Student: What surface does this minibinder cover? The target is the glutathione-dependent formaldehyde-activating protein GFA from Pseudomonadota.

Target sequence: MPKITGRCLCGAVHYESDAEPVMVAACHCTTCQKNTGSAFSLNVVMPTGSVTIHGDSLKTYAEQADDAAEPFYRSFCTQCGSPITGQGAAYPGIMFIKAGTLDDPSWVKPDMHLWCSEKQPWLQIVDTGKQCQAGPE

Starting binder, 90 residues: GLSPREQLDRLAREVREALERITDDQEDVDRVVDAVRGVRPEEEIIRLLTRFGNKYGPDARFAAFFYIVRVTRFYEEHILPDPAMRKALQ

The predicted pose of the binder on its target:
Amino acid sequence: MPKITGRCLCGAVHYESDAEPVMVAACHCTTCQKNTGSAFSLNVVMPTGSVTIHGDSLKTYAEQADDAAEPFYRSFCTQCGSPITGQGAAYPGIMFIKAGTLDDPSWVKPDMHLWCSEKQPWLQIVDTGKQCQAGPE
Amino acid sequence: GLSPREQLDRLAREVREALERITDDQEDVDRVVDAVRGVRPEEEIIRLLTRFGNKYGPDARFAAFFYIVRVTRFYEEHILPDPAMRKALQ
């Protein structure tokens, strides 16, 4: 598995990892749509602590949903706005890299589609990834 | 509820059952299960599950993800805050 590298739009934030990805997940929920400005987020799931992130403009937003017991942390570049990572307290062993920030995303293929109940109606999923109506399971 | 010993035993059994639905290769299954049962370093168990998932494809990667979450919750709750607990369970 080649080394994983990526960066924000302006390059001020960049990251690297020698770890193998756990899996790839697309999330169709409306929160991910707002976070990315896209129809869904595409996430490379990595072990917590396996990704080294550089750059002074990295900032974290702590999202607290109305009925969630635990926050979700979303990092982004303050210079260009690119979303970079996510990590939920409900998933302590893993973190998410936004696949659009990868230097080489050509290997990325969804293993799973989360929150298909909120998927944009025009979007057709043609890959073999598991389709979940809500969270995993 | 369940004691930490009972939780660990249940987790190891569930991991074995899930991985055995994916492959008959007992060496591959035992490698993961033995690490969970032996309370190996968290990073090692994550690596073993990830390798299993990448070897056996999408269903295996889903199982790897699910059990990484379960293992890390167990470690966060029982192992990381209490070094004596790790020794007691090994």
């Amino acid at each position: 598995m080649p080394k994983i590298t990526g960066r924000c739009l302006c390059g001020a934030v960049h990251y690297e990892s020698d770890a193998e990805p756990v899996m790839v997940a697309a999330c169709h929920c409306t929160t991910c749509q707002k976070n990315t400005g896209s129809a869904f987020s595409l996430n490379v799931v990595m072990p917590t602590g396996s990704v080294t992130i550089h750059g002074d403009s990295l900032k974290t937003y702590a999202e607290q949903a109305d009925d969630a017991a635990e926050p979700f942390y979303r990092s982004f570049c303050t210079q260009c706005g690119s979303p970079i990572t996510g990590q939920g307290a409900a998933y302590p062993g893993i973190m998410f890299i936004k696949a659009g920030t990868l230097d080489d995303p050509s290997w990325v293929k969804p293993d799973m589609h989360l929150w298909c109940s909120e998927k944009q109606p025009w979007l057709q999923i043609v890959d073999t990834g598991k389709q979940c109506q809500a969270g995993p399971e | 509820g369940l004691s930490p010993r009972e939780q660990l035993d249940r987790l190891a059994r569930e991991v074995r059952e899930a991985l055995e639905r994916i492959t008959d290769d007992q060496e591959d299954v035992d490698r993961v299960v033995d690490a969970v049962r032996g309370v190996r370093p968290e990073e090692e168990i994550i690596r073993l599950l990830t390798r299993f998932g990448n070897k056996y494809g999408p269903d295996a990667r889903f199982a790897a993800f699910f059990y990484i979450v379960r293992v890390t919750r167990f470690y966060e709750e029982h192992i990381l805050p209490d070094p004596a607990m790790r020794k007691a369970l090994q």

Tutor: Binder helices 3 and 4 cover hydrophobic target strand residues, including Val22, Met23, Val45, Ile94 and Met112, and loops bearing Glu20, Pro92 and Asp111. All structures and effects here come from computation, not experiment.

Student: What does the first step, with binder mutations I46V+P58R, do?

Tutor: It is inferior by the score. Originally, Ile46 in helix 3 rests on target Pro47, and Pro58 in helix 4 grazes target Asp111. The variant cannot be placed reliably, so contacts offer no explanation.

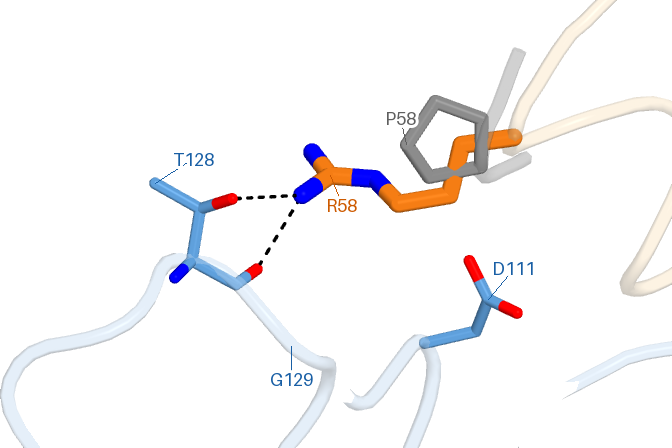
P58R is shown near target Asp111, with the old side chain gray, the new one orange and target residues blue. The close-ups each come from a single predicted structure, whose polar contacts are dashed; the text counts only contacts that most of the models share.

Student: And N54D+R73K?

Tutor: Computed binding goes down. Asn54 in helix 3 hydrogen-bonds to target Glu20 and the Pro21 backbone, and Arg73 in helix 4 to the target's Ala90 backbone. The new arrangement is uncertain, but aspartate might repel Glu20.

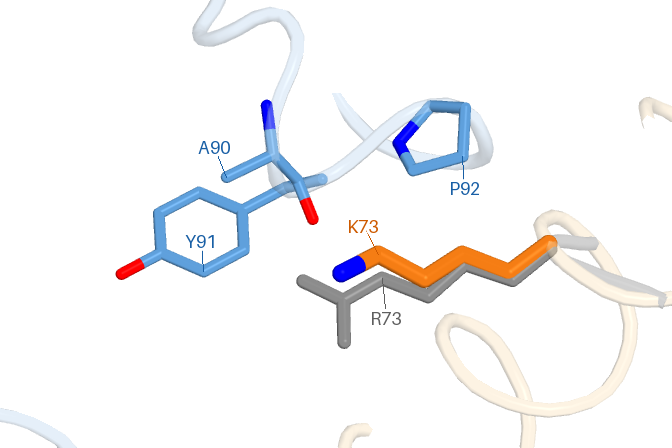
R73K is overlaid on the earlier pose beside target Ala90, Tyr91 and Pro92.

Student: What about R51I+R61V?

Tutor: The pair is predicted to be damaging. Arg51 has no stable partner, whereas Arg61 lies against target Met23 and forms a salt bridge with Asp111. No dependable pose emerges, though valine could not supply that charge.

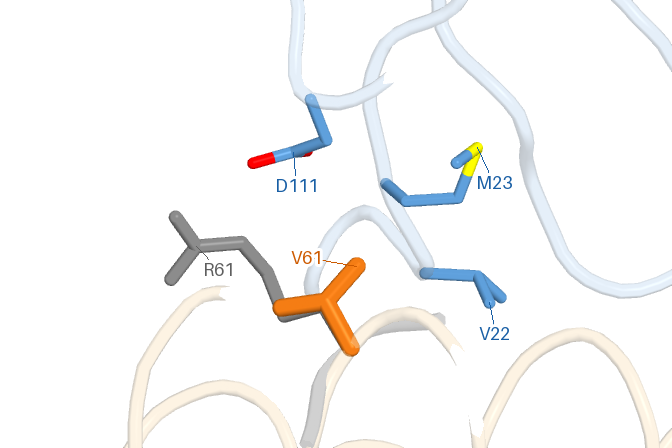
R61V is overlaid on the earlier pose near target Met23 and Asp111.

Student: How does I46F+T72S fare?

Tutor: The modelled interface improves greatly, making this the best design so far. Residue 46 switches from target Pro47 to Gly93, Ser72 keeps threonine's hydrogen bond to the Gly93 backbone, and binder Ile68 gains target Ile94. The fit around this loop may be closer, but neither mutation can be credited alone.

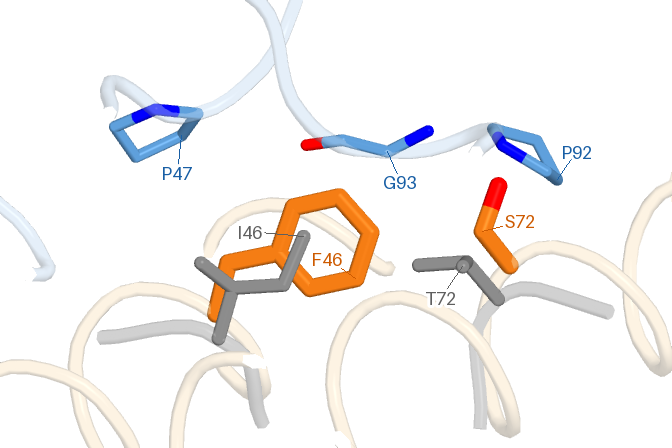
T72S and I46F appear with target Pro47, Pro92 and Gly93.

Student: Building on that, what about R51V+R73V?

Tutor: Computed binding drops sharply. Residue 51 loses a faint contact with target Glu20, while Val73 gives up the bond to target Ala90 and only skims Pro92. The binder shifts and sheds other contacts, suggesting Arg73 helps anchor it.

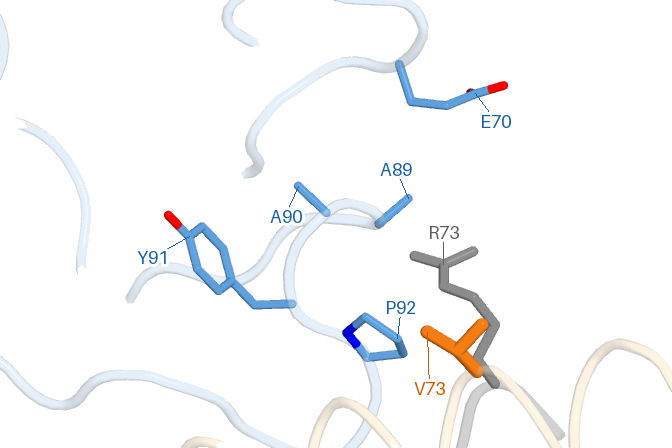
R73V is shown beside target Ala90, Tyr91 and Pro92.

Student: And F65Y+E76M?

Tutor: That is predicted to be strongly deleterious. Phe65 sits among target Met23, Val45 and Ile94, and Glu76 against target Pro92. The variant's placement is unresolved, but burying a hydroxyl in that greasy patch could be costly.

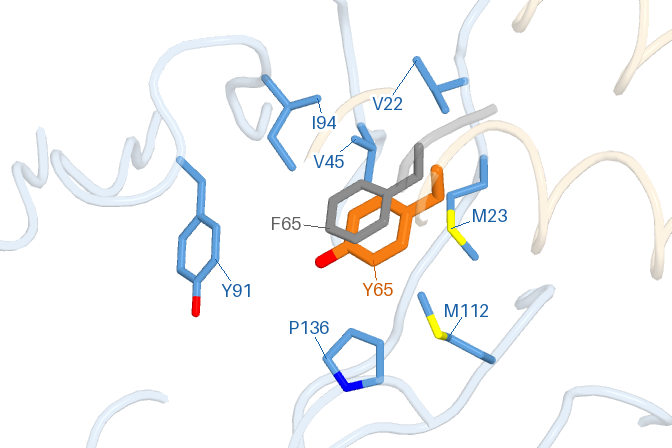
F65Y appears among target Met23, Val45 and Ile94.

Student: What comes of N54Q+F62I?

Tutor: It is superior by the score, and both mutations carry forward. Gln54 keeps the bond to target Pro21 and now packs against Glu20 without a hydrogen bond. Residue 62 retains target Met112 but trades Pro136 and Glu137 for Asp111 and Lys130. Binder Phe66 picks up Met112, Pro136 and Glu137, perhaps using the vacated room.

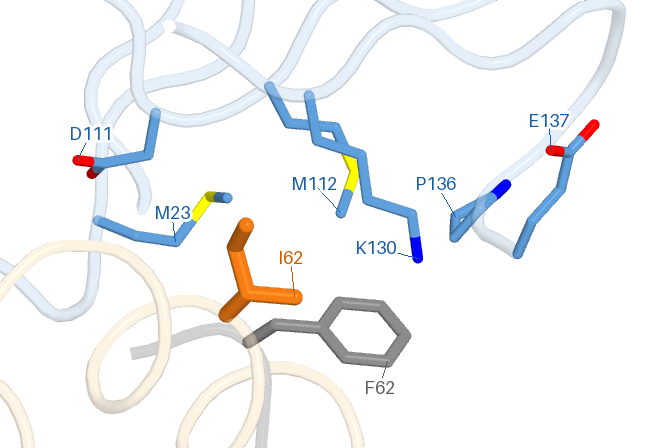
F62I is shown with target Asp111, Met112, Lys130 and Pro136.

Student: And T50I+F66I?

Tutor: The step is predicted to be neutral and is not kept. Residue 50 adds target Pro47 to Glu20 and Val22, while Ile66 merely brushes target Glu137. Gain and loss may cancel.

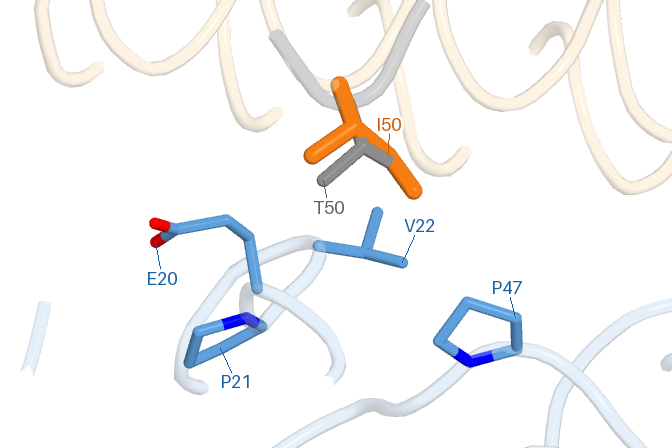
T50I appears beside target Glu20, Val22 and Pro47.

Student: What about F46Y+F65W?

Tutor: The modelled interface deteriorates markedly. Tyr46 still meets target Gly93. Trp65 additionally reaches target Ala25, Phe96 and Met112, but binder Phe66 loses its partners. The larger ring may crowd its neighbor, so extra contacts need not mean a better fit.

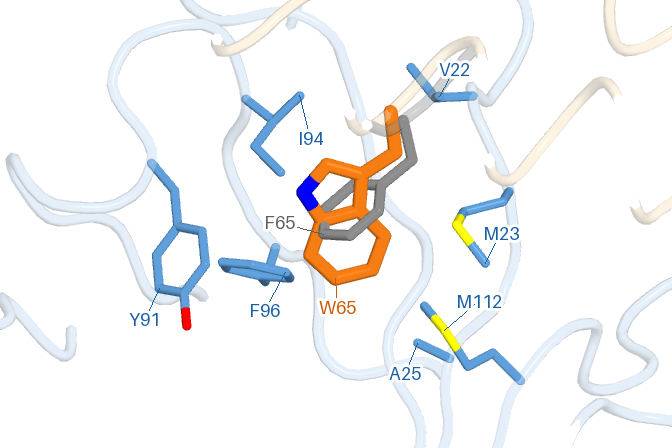
F65W is shown among target Met23, Ala25, Phe96 and Met112.

Student: How about F66V+V69T?

Tutor: It is predicted to be tolerated, leaving the best design so far unchanged. Thr69 lies against target Tyr91 and Pro92 as valine does. Val66 makes no lasting contact, which suggests the Phe66 ring is dispensable.

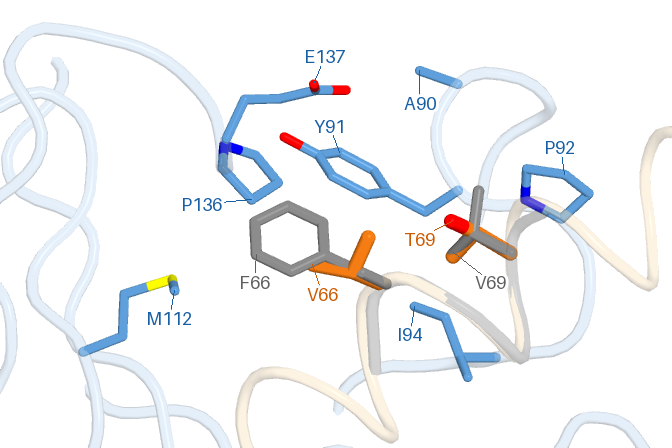
V69T and F66V appear with target Tyr91, Pro92, Met112 and Glu137.

Student: And P58L+S72A?

Tutor: This is far inferior by the score. Leu58 makes fuller contact with target Asp111, but Ala72 loses the hydrogen bond to target Gly93, and binder residues 61, 62 and 66 each lose packing. Either the missing hydroxyl or the replaced proline could unsettle helix 4.

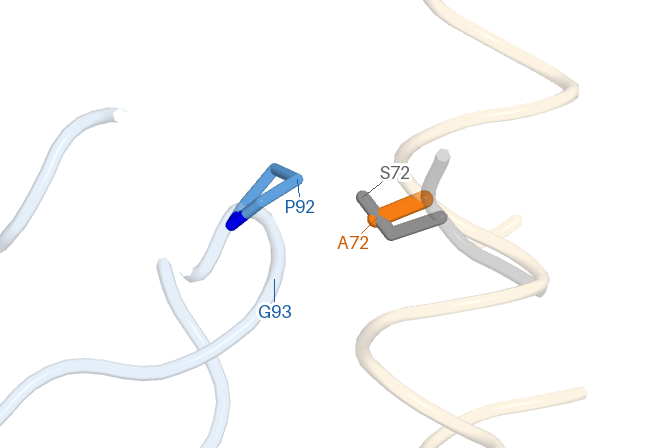
S72A is shown beside target Pro92 and Gly93.

Student: What does I62M+I68L do?

Tutor: Computed binding falls steeply. Ile62 touches target Asp111, Met112 and Lys130, and Ile68 target Val22, Gly93 and Ile94. There is no trustworthy new pose, but both replacements are hydrophobic, so shape probably matters.

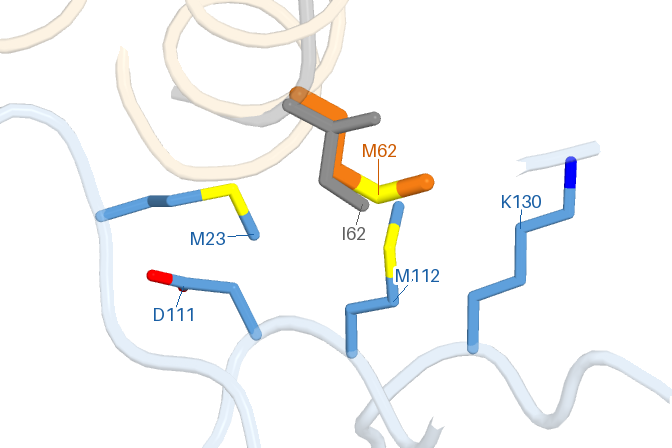
I62M appears near target Asp111, Met112 and Lys130.

Student: And T50M+R73F?

Tutor: Together they are predicted to be very damaging. Thr50 rests on target Glu20 and Val22, and phenylalanine cannot reproduce Arg73's bond to target Ala90. With the variant's position unclear, that explanation is tentative.

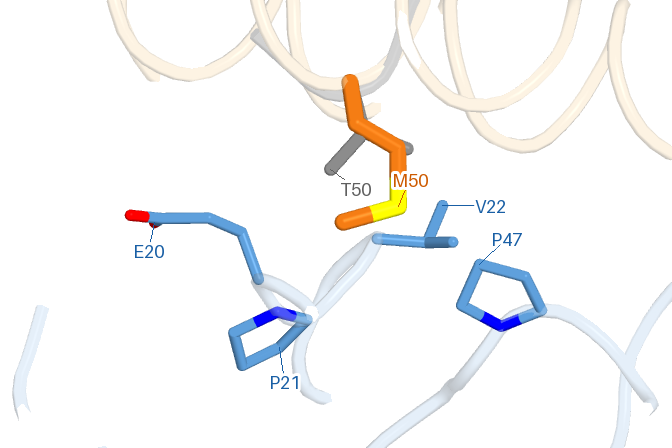
T50M is shown with target Glu20, Val22 and Pro47.

Student: What about T50S+P58I?

Tutor: The modelled interface deteriorates. Ser50 keeps threonine's partners, and Ile58 settles against target Asp111 as binder Ile62 leaves it. Binder Arg47 even gains a salt bridge to target Asp18, so the contacts do not readily explain the decline.

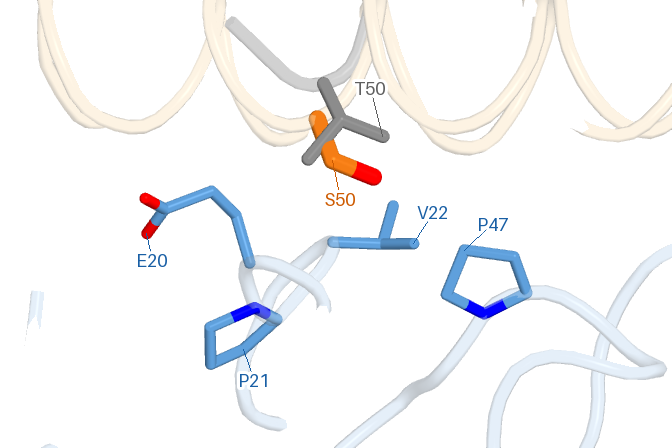
T50S appears beside target Glu20 and Val22.

Student: And I62K+F66L?

Tutor: It is predicted to be highly deleterious. Both original residues lean on target Met112. No reliable pose results, but lysine's charge may suit that spot poorly despite nearby target Asp111.

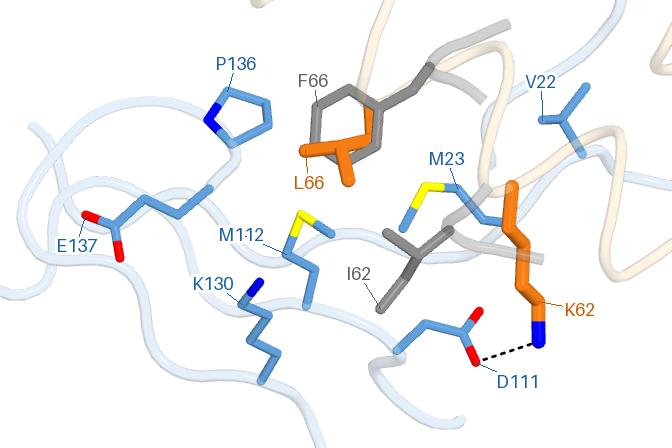
I62K and F66L are shown with target Asp111, Met112, Lys130 and Pro136.

Student: How does F46V+V69R fare?

Tutor: Computed binding goes up, giving a new best design so far. Residue 46 moves from target Gly93 back to Pro47. Arg69 keeps target Tyr91 and Pro92, adds Ile94 and forms a salt bridge with Glu137. Binder Arg73 gains a bond to the target's Ala89 backbone, while binder Phe66 and Ile68 lose some packing. Either mutation could be responsible.

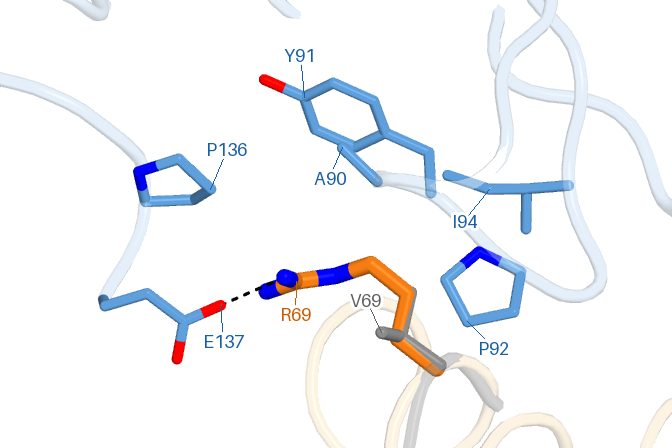
V69R appears among target Tyr91, Pro92, Ile94 and Glu137.

Student: And R61V+F65L?

Tutor: That is much inferior by the score. The model cannot settle on a placement, but valine forfeits the salt bridge to target Asp111, and leucine presumably fills the patch around target Met23 and Ile94 less well than phenylalanine.

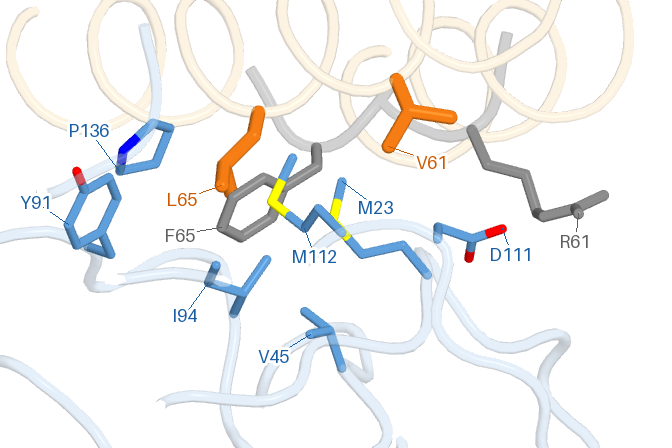
F65L and R61V are shown with target Met23, Val45, Ile94 and Asp111.

Student: What about G38N+R69T?

Tutor: Computed binding is about level, and the step is not adopted. Residue 38 in helix 2 has no persistent target contact either way. Thr69 holds target Tyr91 and Pro92 but loses Ile94 and Glu137, so that salt bridge appears unnecessary.

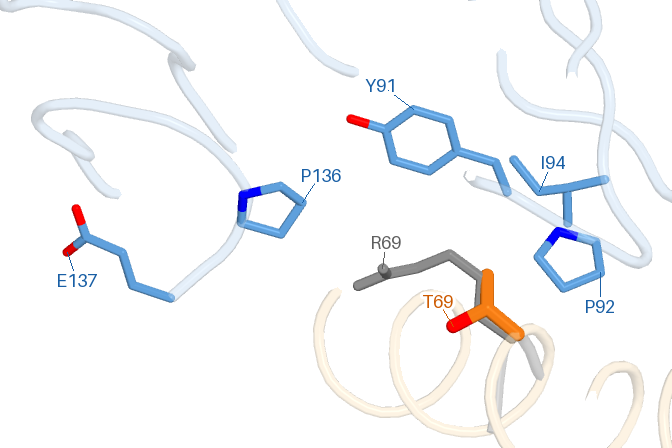
R69T appears near target Tyr91, Pro92 and Glu137.

Student: Which design is best overall?

Tutor: The one carrying I46V+N54Q+F62I+V69R+T72S. It is far superior to the start by the score, and its interface is predicted with confidence.

Final sequence: GLSPREQLDRLAREVREALERITDDQEDVDRVVDAVRGVRPEEEIVRLLTRFGQKYGPDARIAAFFYIRRVSRFYEEHILPDPAMRKALQ

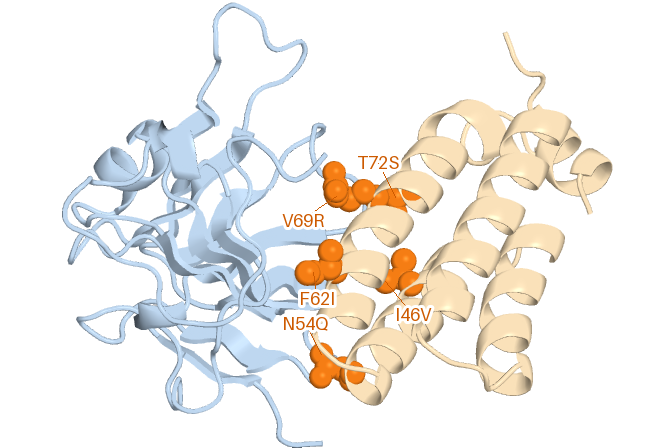
The final complex shows the target in pale blue, the binder in pale orange and the changed side chains as orange spheres.

Student: So what does this target want from a binder?

Tutor: The predictions favor a closely fitted hydrophobic center with polar anchors around it, although paired mutations make each preference an inference. On helix 4, that means phenylalanine at 65 against target Met23, Val45 and Ile94, flanked by isoleucines at 62 and 68. Arginine at 61 pairs with target Asp111, while serine at 72 and arginine at 73 engage the target loop around Pro92. On helix 3, they favor valine at 46, threonine or isoleucine at 50, and glutamine at 54 to bond with the target's Pro21 backbone. Binder positions 66 and 69 look more permissive.

The predictions argue against resizing residue 65 or giving it a hydroxyl, putting methionine or lysine at 62, replacing Pro58, and giving up Arg61, Arg73 or the hydroxyl at 72.